# Shaping a minibinder for an aphid chromo shadow domain protein

The target is a chromo shadow domain-containing protein from Macrosiphum euphorbiae: MANIATPTTKSFYVFNGFEAGLKPRDIINLKNYNGQNYFLIKWWKTEDPTFVKTEVANARCPLLVCEFYQKHTVFKGATILSKGKRNLT

The starting design is a 68-residue minibinder: QFVINPGGFIIATSKKAARALFREIEKFYRTVLKNPGSSDSRRAIRIIKRILARNSKGISLYPDDDNQ

Co-folded model of the target and the binder:
């Protein structure tokens, strides 16, 4: 290998801030990449959030993970909608 | 896969994605159960139980899938 694939702008940056001693501030996204799930975690004293495997975040910051799921889960299937159009508003 | 819509909610875009999301939440729940030592853990357990019960019993996000 002698060439770099074009490493232009990438938002998917995996970095385990726990191993660097960073304190998690908030979890702001959940993404699946190649069959592995990652949380996007904001860290105190840093500017950029980073992706961390969910199994790591589950163990290291469970309250933040719980708050993420509480804030963001809607389990109405987007692929199955009532024809009657009553909805939950 | 998983999509956070403009309102900040996770929407599973397929039945497979919804199952994967439930499995991920269940993995989290099992992890929390192994370390049940604090009021934060007890609060987390209550919240996750409510999320899982709402999806496995009350909401039936994929009712048509049950009959397929």
């Amino acid at each position: 290998m002698a060439n770099i694939a074009t490493p232009t702008t990438k938002s998917f940056y995996v970095f385990n801030g726990f191993e660097a001693g960073l304190k998690p501030r908030d979890i702001i996204n959940l993404k699946n990449y190649n069959g592995q799930n990652y949380f996007l975690i904001k860290w105190w004293k840093t500017e950029d959030p980073t992706f961390v495997k969910t199994e790591v975040a589950n163990a290291r910051c469970p309250l933040l993970v719980c708050e993420f799921y509480q804030k963001h889960t809607v389990f109405k299937g987007a692929t199955i909608l009532s024809k009657g159009k009553r909805n939950l508003t | 896969q998983f999509v956070i819509n403009p309102g900040g909610f996770i929407i599973a875009t397929s039945k497979k994605a919804a199952r994967a999301l439930f499995r991920e939440i269940e993995k989290f729940y099992r992890t929390v159960l192994k370390n049940p030592g604090s009021s934060d853990s007890r609060r987390a357990i209550r919240i996750i139980k409510r999320i899982l019960a709402r999806n496995s019993k009350g909401i039936s996000l994929y009712p048509d899938d049950d009959n397929q």

The site includes a helical stretch of the target, bearing P62, C66 and Y69, and the strand from T73 to F75. The binder lays two helices against this surface, while its own strand forms a backbone hydrogen bond with target H72. All structures and binding effects described here are computed predictions, not experimental measurements.

## The rim and the helix faces

If T13N were made in a binder loop, would binding suffer? No, it is predicted to hold steady. Neither threonine nor asparagine keeps a lasting contact with the target, which may explain why the exchange matters little even though the pose shifts. The starting design stays.

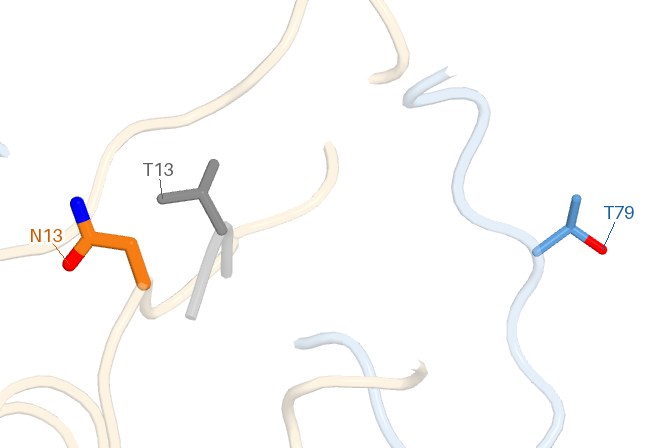
T13N near target T79, with the old side chain in gray, the new one in orange and the target in blue. In every panel, a dashed line is a polar contact in that particular model; only those that persist from model to model count as bonds in the text.

Should S56K, in the binder's second helix, bind worse than the best design so far? No, it should bind about the same in the model. The pose moves, but the long, charged lysine finds no regular partner on the target, just as serine found none. It is not kept.

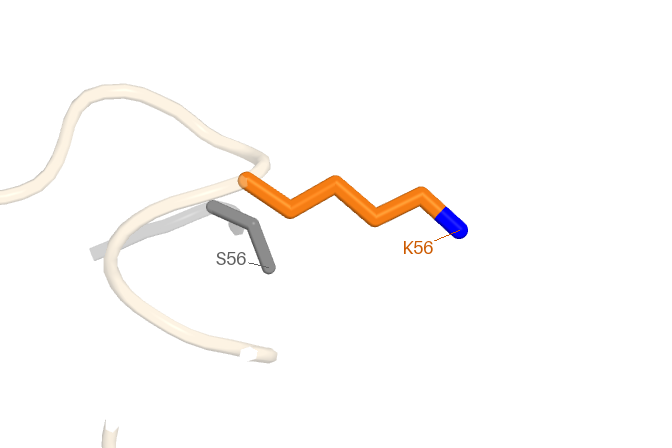
S56K, with the old binder laid onto the new pose and no target residue close enough to draw.

Are A12L in the binder's strand and R54T in its second helix likely to harm binding? No, the pair is predicted to be neutral. Before, A12 grazes target A78 and R54 grazes target T73; afterward, neither position holds a contact. In the shifted pose, binder I4 replaces F9 against target H72, and binder L21 and N55 leave target F75. Neither substitution is adopted.

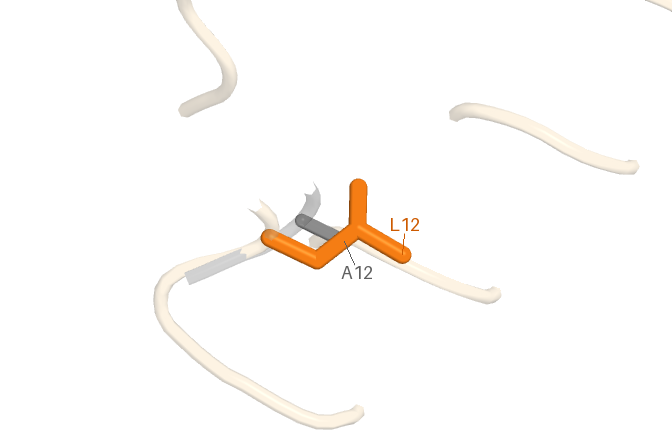
A12L, with the old binder overlaid on the new pose and no target residue within drawing range.

Is binding preserved, improved or reduced following I51M in the second helix? Preserved, by prediction. Isoleucine rests against target Y69 and F75, whereas methionine keeps only Y69, and binder F9 and L21 lose contacts as the pose shifts. A flexible hydrophobic side chain seems an adequate stand-in, but isoleucine stays.

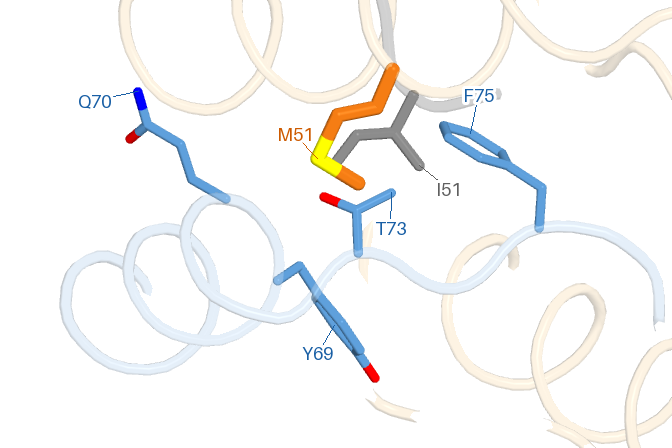
I51M beside target Y69, Q70, T73 and F75.

If E24K and V32T were made together, would binding suffer? Yes, predicted binding falls, and both are dropped. In the first helix, binder E24 hydrogen-bonds to target N37 and T54, while V32 only brushes target P62. The variant cannot be placed reliably, so its contacts are unknown. Reversing a charge could disrupt those hydrogen bonds, but the more polar threonine may also contribute.

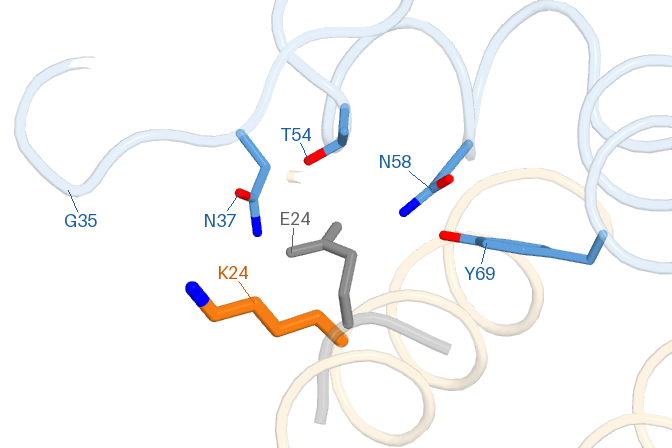
E24K laid onto the earlier design's pose, near target N37, T54, N58 and Y69.

## The second helix and its neighbors

Should the N55I variant bind worse than the best design so far? No, it is predicted to bind far better, and it becomes the new reference. Both side chains lie against target F75, but a hydrophobic isoleucine plausibly suits that aromatic ring better than a polar amide, which is costly to take out of water.

The pose also shifts. Binder I10 reaches target Y69, I11 meets target K76, and A12 gains a backbone hydrogen bond with target V74, while binder I4, L21 and E24 each give up a packing contact. Some of the benefit may therefore come from longer pairing between the two strands.

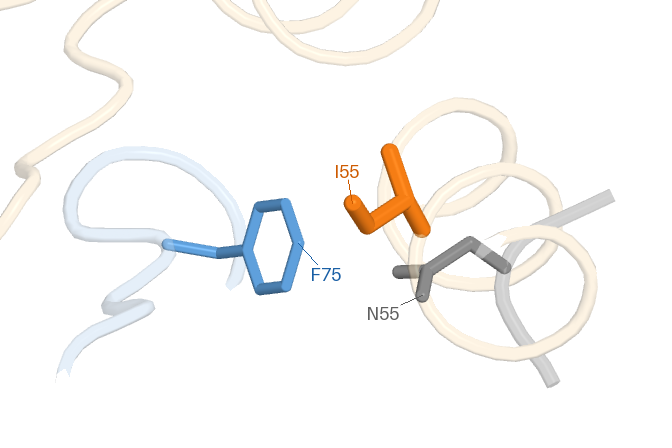
N55I next to target F75.

Is I47Q likely to be harmful to binding? Yes, the predicted loss is large, so I47 stays. This second-helix isoleucine sits against target C66 and Q70. Glutamine holds on to nothing there, and the binder adopts a different pose, suggesting that this patch needs a nonpolar partner.

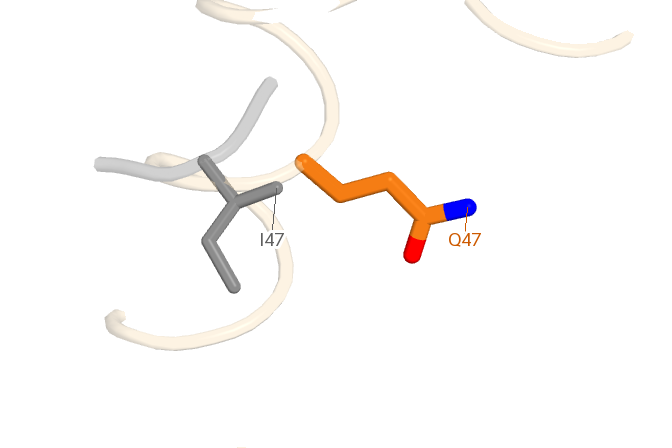
I47Q, with the old binder superimposed on the new pose and no target residue near enough to show.

Is binding preserved, improved or reduced following R54V? Improved in the model, and the substitution joins N55I. Arginine only skims target Q70 and T73, whereas valine settles against target L88. A compact hydrophobic group probably serves this edge better than a long, charged one with little to hold.

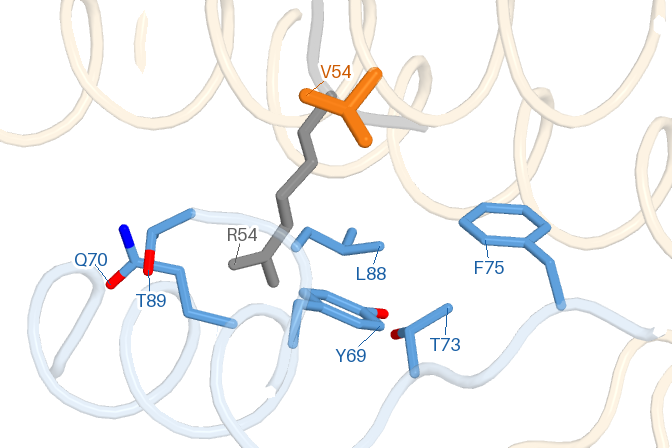
R54V among target Q70, T73, F75 and L88.

If E24D and V54P were made, would binding suffer? Yes, predicted binding drops sharply, and neither is kept. The shorter aspartate retains the hydrogen bond to target N37 but loses the one to T54. Proline gives up target L88 and only grazes F75, although binder I10 gains a contact with target H72. Proline lacks the backbone NH that a helix relies on, making it a reasonable suspect, but this design does not separate the two effects.

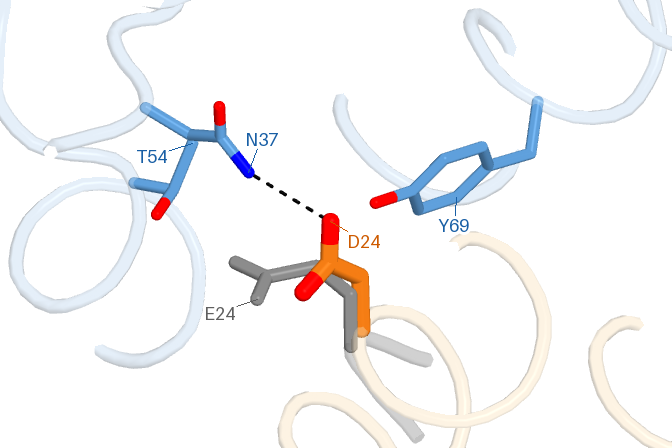
E24D with target N37, T54 and Y69.

Should a variant with E24S and D40E bind worse than the best design so far? No, the prediction is about the same, and the pair is set aside. Serine loses the hydrogen bonds to target N37 and T54. In the second helix, the longer glutamate keeps target L63 and adds P62. Either those hydrogen bonds contribute little or the added contact offsets their loss.

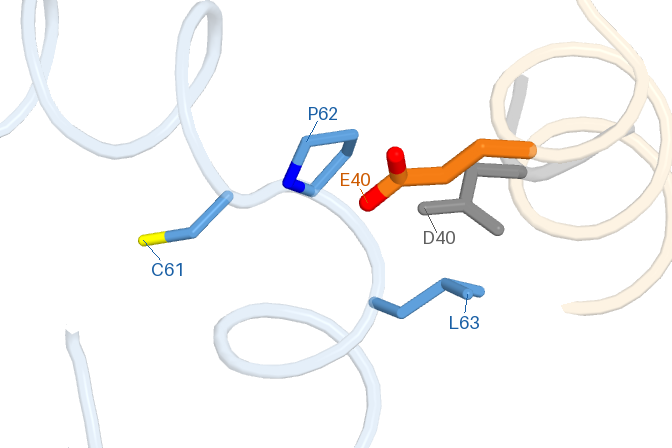
D40E beside target C61, P62 and L63.

## The strand and the surrounding surface

Are I4V and A12L together likely to harm binding? No, they are predicted to help, and both are carried forward. Valine preserves the binder loop's contact with target L30. Leucine keeps alanine's backbone hydrogen bonds to target V74 and K76 and adds packing against T73 and F75. Nearby, binder I11 gains target V74, while I10 loses target F68.

A12L brought no gain earlier alongside R54T, when position 12 was not paired with the target's strand. That pairing may now hold leucine where it is useful, though I4V could share the credit.

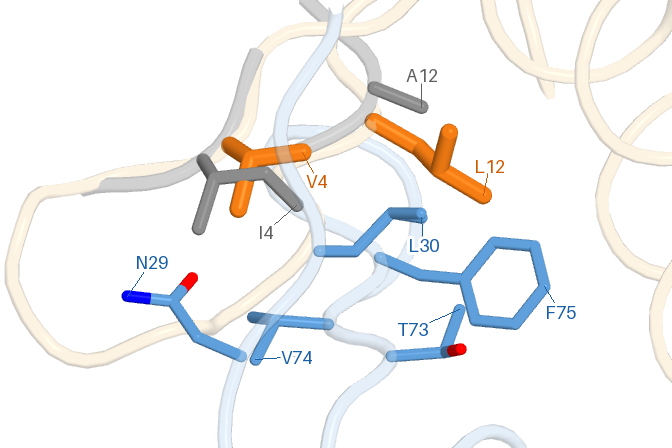
A12L and I4V with target N29, L30, T73, V74 and F75.

Is binding preserved, improved or reduced following I51V? Greatly reduced, the model predicts, so isoleucine remains. By now binder I51 lies against target C66 and Q70. Valine meets target Y69 and T73 instead, and binder V4, A44 and Y62 each lose a contact. Since methionine was tolerated in the starting design, this position may need reach as well as hydrophobicity.

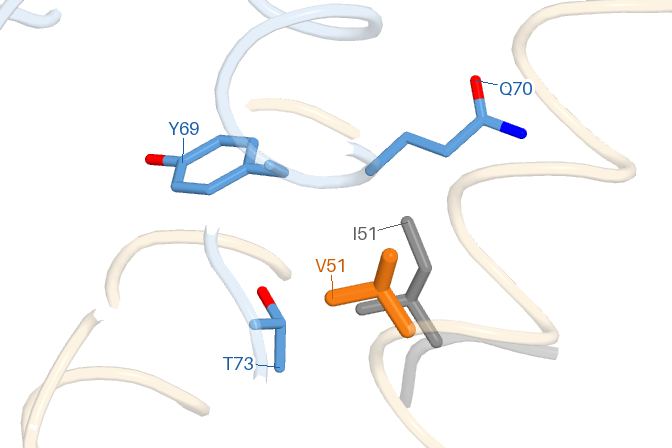
I51V near target Y69, Q70 and T73, with the old binder laid onto the new pose.

If F9K were made in the binder's strand, would binding suffer? No, it is expected to hold steady. Lysine lies against target H72 as phenylalanine does, and adds a hydrogen bond to the backbone of target K71. Binder I10 regains target F68, while I55 loses target F75. An aromatic ring seems optional here, but F9 stays.

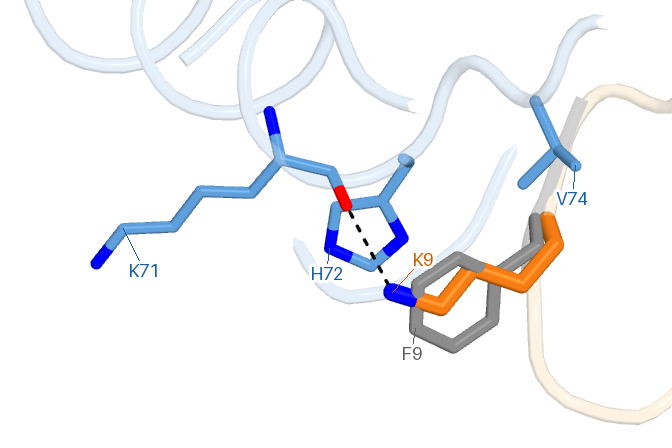
F9K with target K71, H72 and V74.

Should Y62M, in the binder's tail loop, bind worse than the best design so far? No, computed binding is about the same. Tyrosine touches target F75 through A78 and hydrogen-bonds to the backbone of K76; methionine keeps only F75. Binder L21 gains target T73, and I55 loses target F75. The contacts do not explain why so much can go at no apparent cost. Tyrosine is retained.

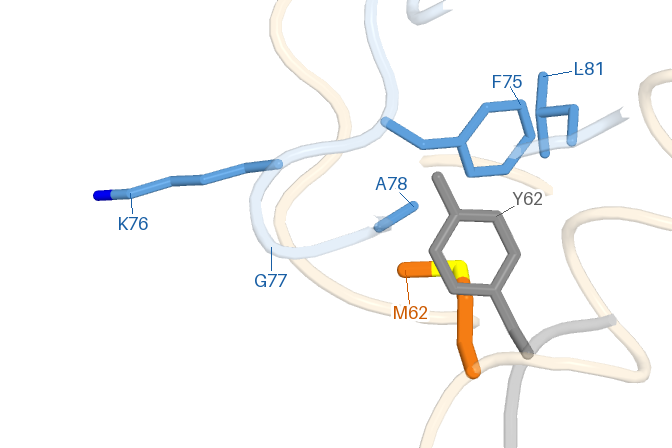
Y62M beside target F75, K76, G77, A78 and L81.

## The helix faces and the glycine loop

Are F28Q and I55F likely to be harmful to binding? Yes, severely so in the prediction, and both are discarded. Binder F28, in the first helix, nestles among target N58, P62, V65, C66 and Y69, while glutamine makes no stable contact. The binder takes a different pose, with F55 against target Y69 instead of F75. Losing an aromatic anchor is a plausible cause, but so is the added bulk at position 55.

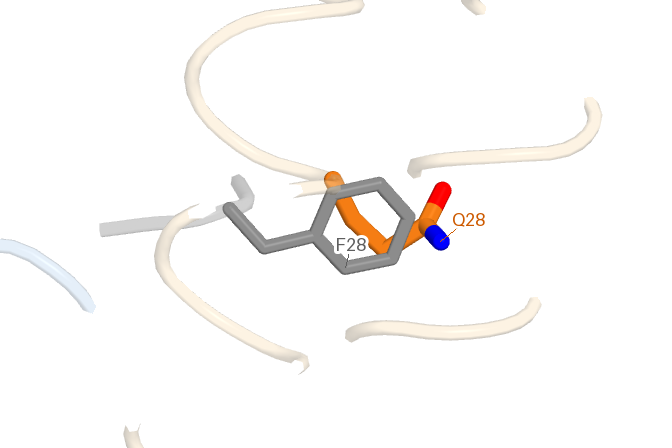
F28Q, with the old binder overlaid on the new pose and no target residue close enough to draw.

Is binding preserved, improved or reduced following G8K? Reduced, by prediction, so glycine stays. This loop position keeps its backbone hydrogen bond to target H72, and binder F9 even gains target V74, so the contacts do not account for the decline. Perhaps the loop favors backbone angles that glycine adopts more easily.

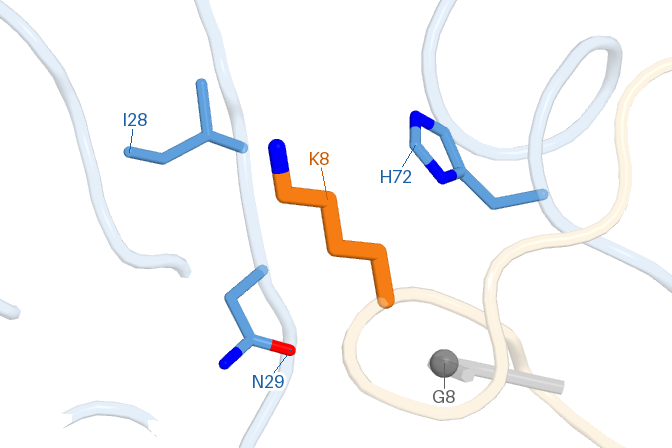
G8K near target I28, N29 and H72.

If G7A and L12K were made, would binding suffer? Yes, it is predicted to suffer greatly, and neither is adopted. Loop position 7 trades faint contacts with target I28 and H72 for one with N29. Lysine loses both leucine's packing against target T73 and F75 and its backbone bonds to V74 and K76.

As the pose shifts, binder F2 and V4 leave target L30 and G8 loses its bond to target H72, though binder V4 and E24 find new contacts. A charge at position 12 may unseat the strand, but restricting the glycine loop could also matter.

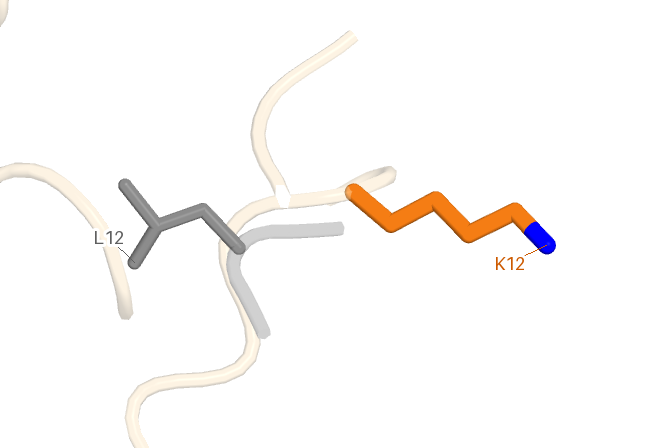
L12K, with the old binder superimposed on the new pose and no target residue within drawing range.

## The whole interface

The best design overall carries I4V, A12L, R54V and N55I. It is predicted to bind far better than the start, with a confidently modelled interface.

Its sequence is: QFVVNPGGFIILTSKKAARALFREIEKFYRTVLKNPGSSDSRRAIRIIKRILAVISKGISLYPDDDNQ

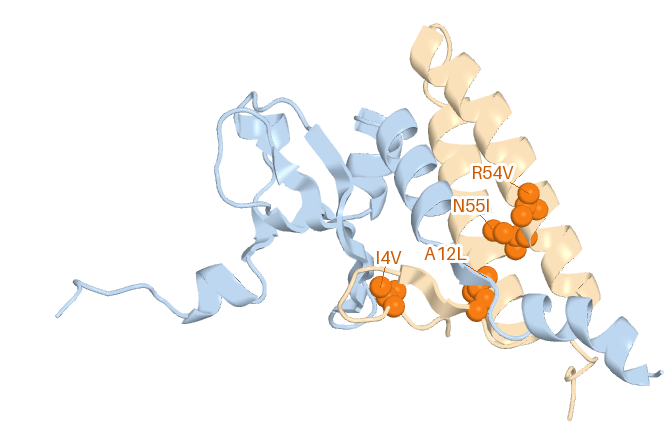
The final complex, with the target in pale blue, the binder in pale orange and the side chains that differ from the start as orange spheres.

The predictions favor a hydrophobic face against the target's helical stretch, with binder F28 among target P62, V65, C66 and Y69, and binder I47 and I51 against target C66. They also favor nonpolar side chains around target F75, where binder L12, V54 and I55 finally gather. Isoleucine at 55 gives the largest gain traceable to one substitution. Alongside this packing, binder I10 and L12 pair through their backbones with target H72, V74 and K76, and glycine is preferred to lysine at binder position 8.

Binder positions 9, 13, 56 and 62 tolerate the replacements tried. The predictions argue against a polar glutamine at 47 or a shorter side chain at 51. Less certainly, because each came with a second substitution, they also discourage lysine at 12 or 24, glutamine at 28 and proline at 54.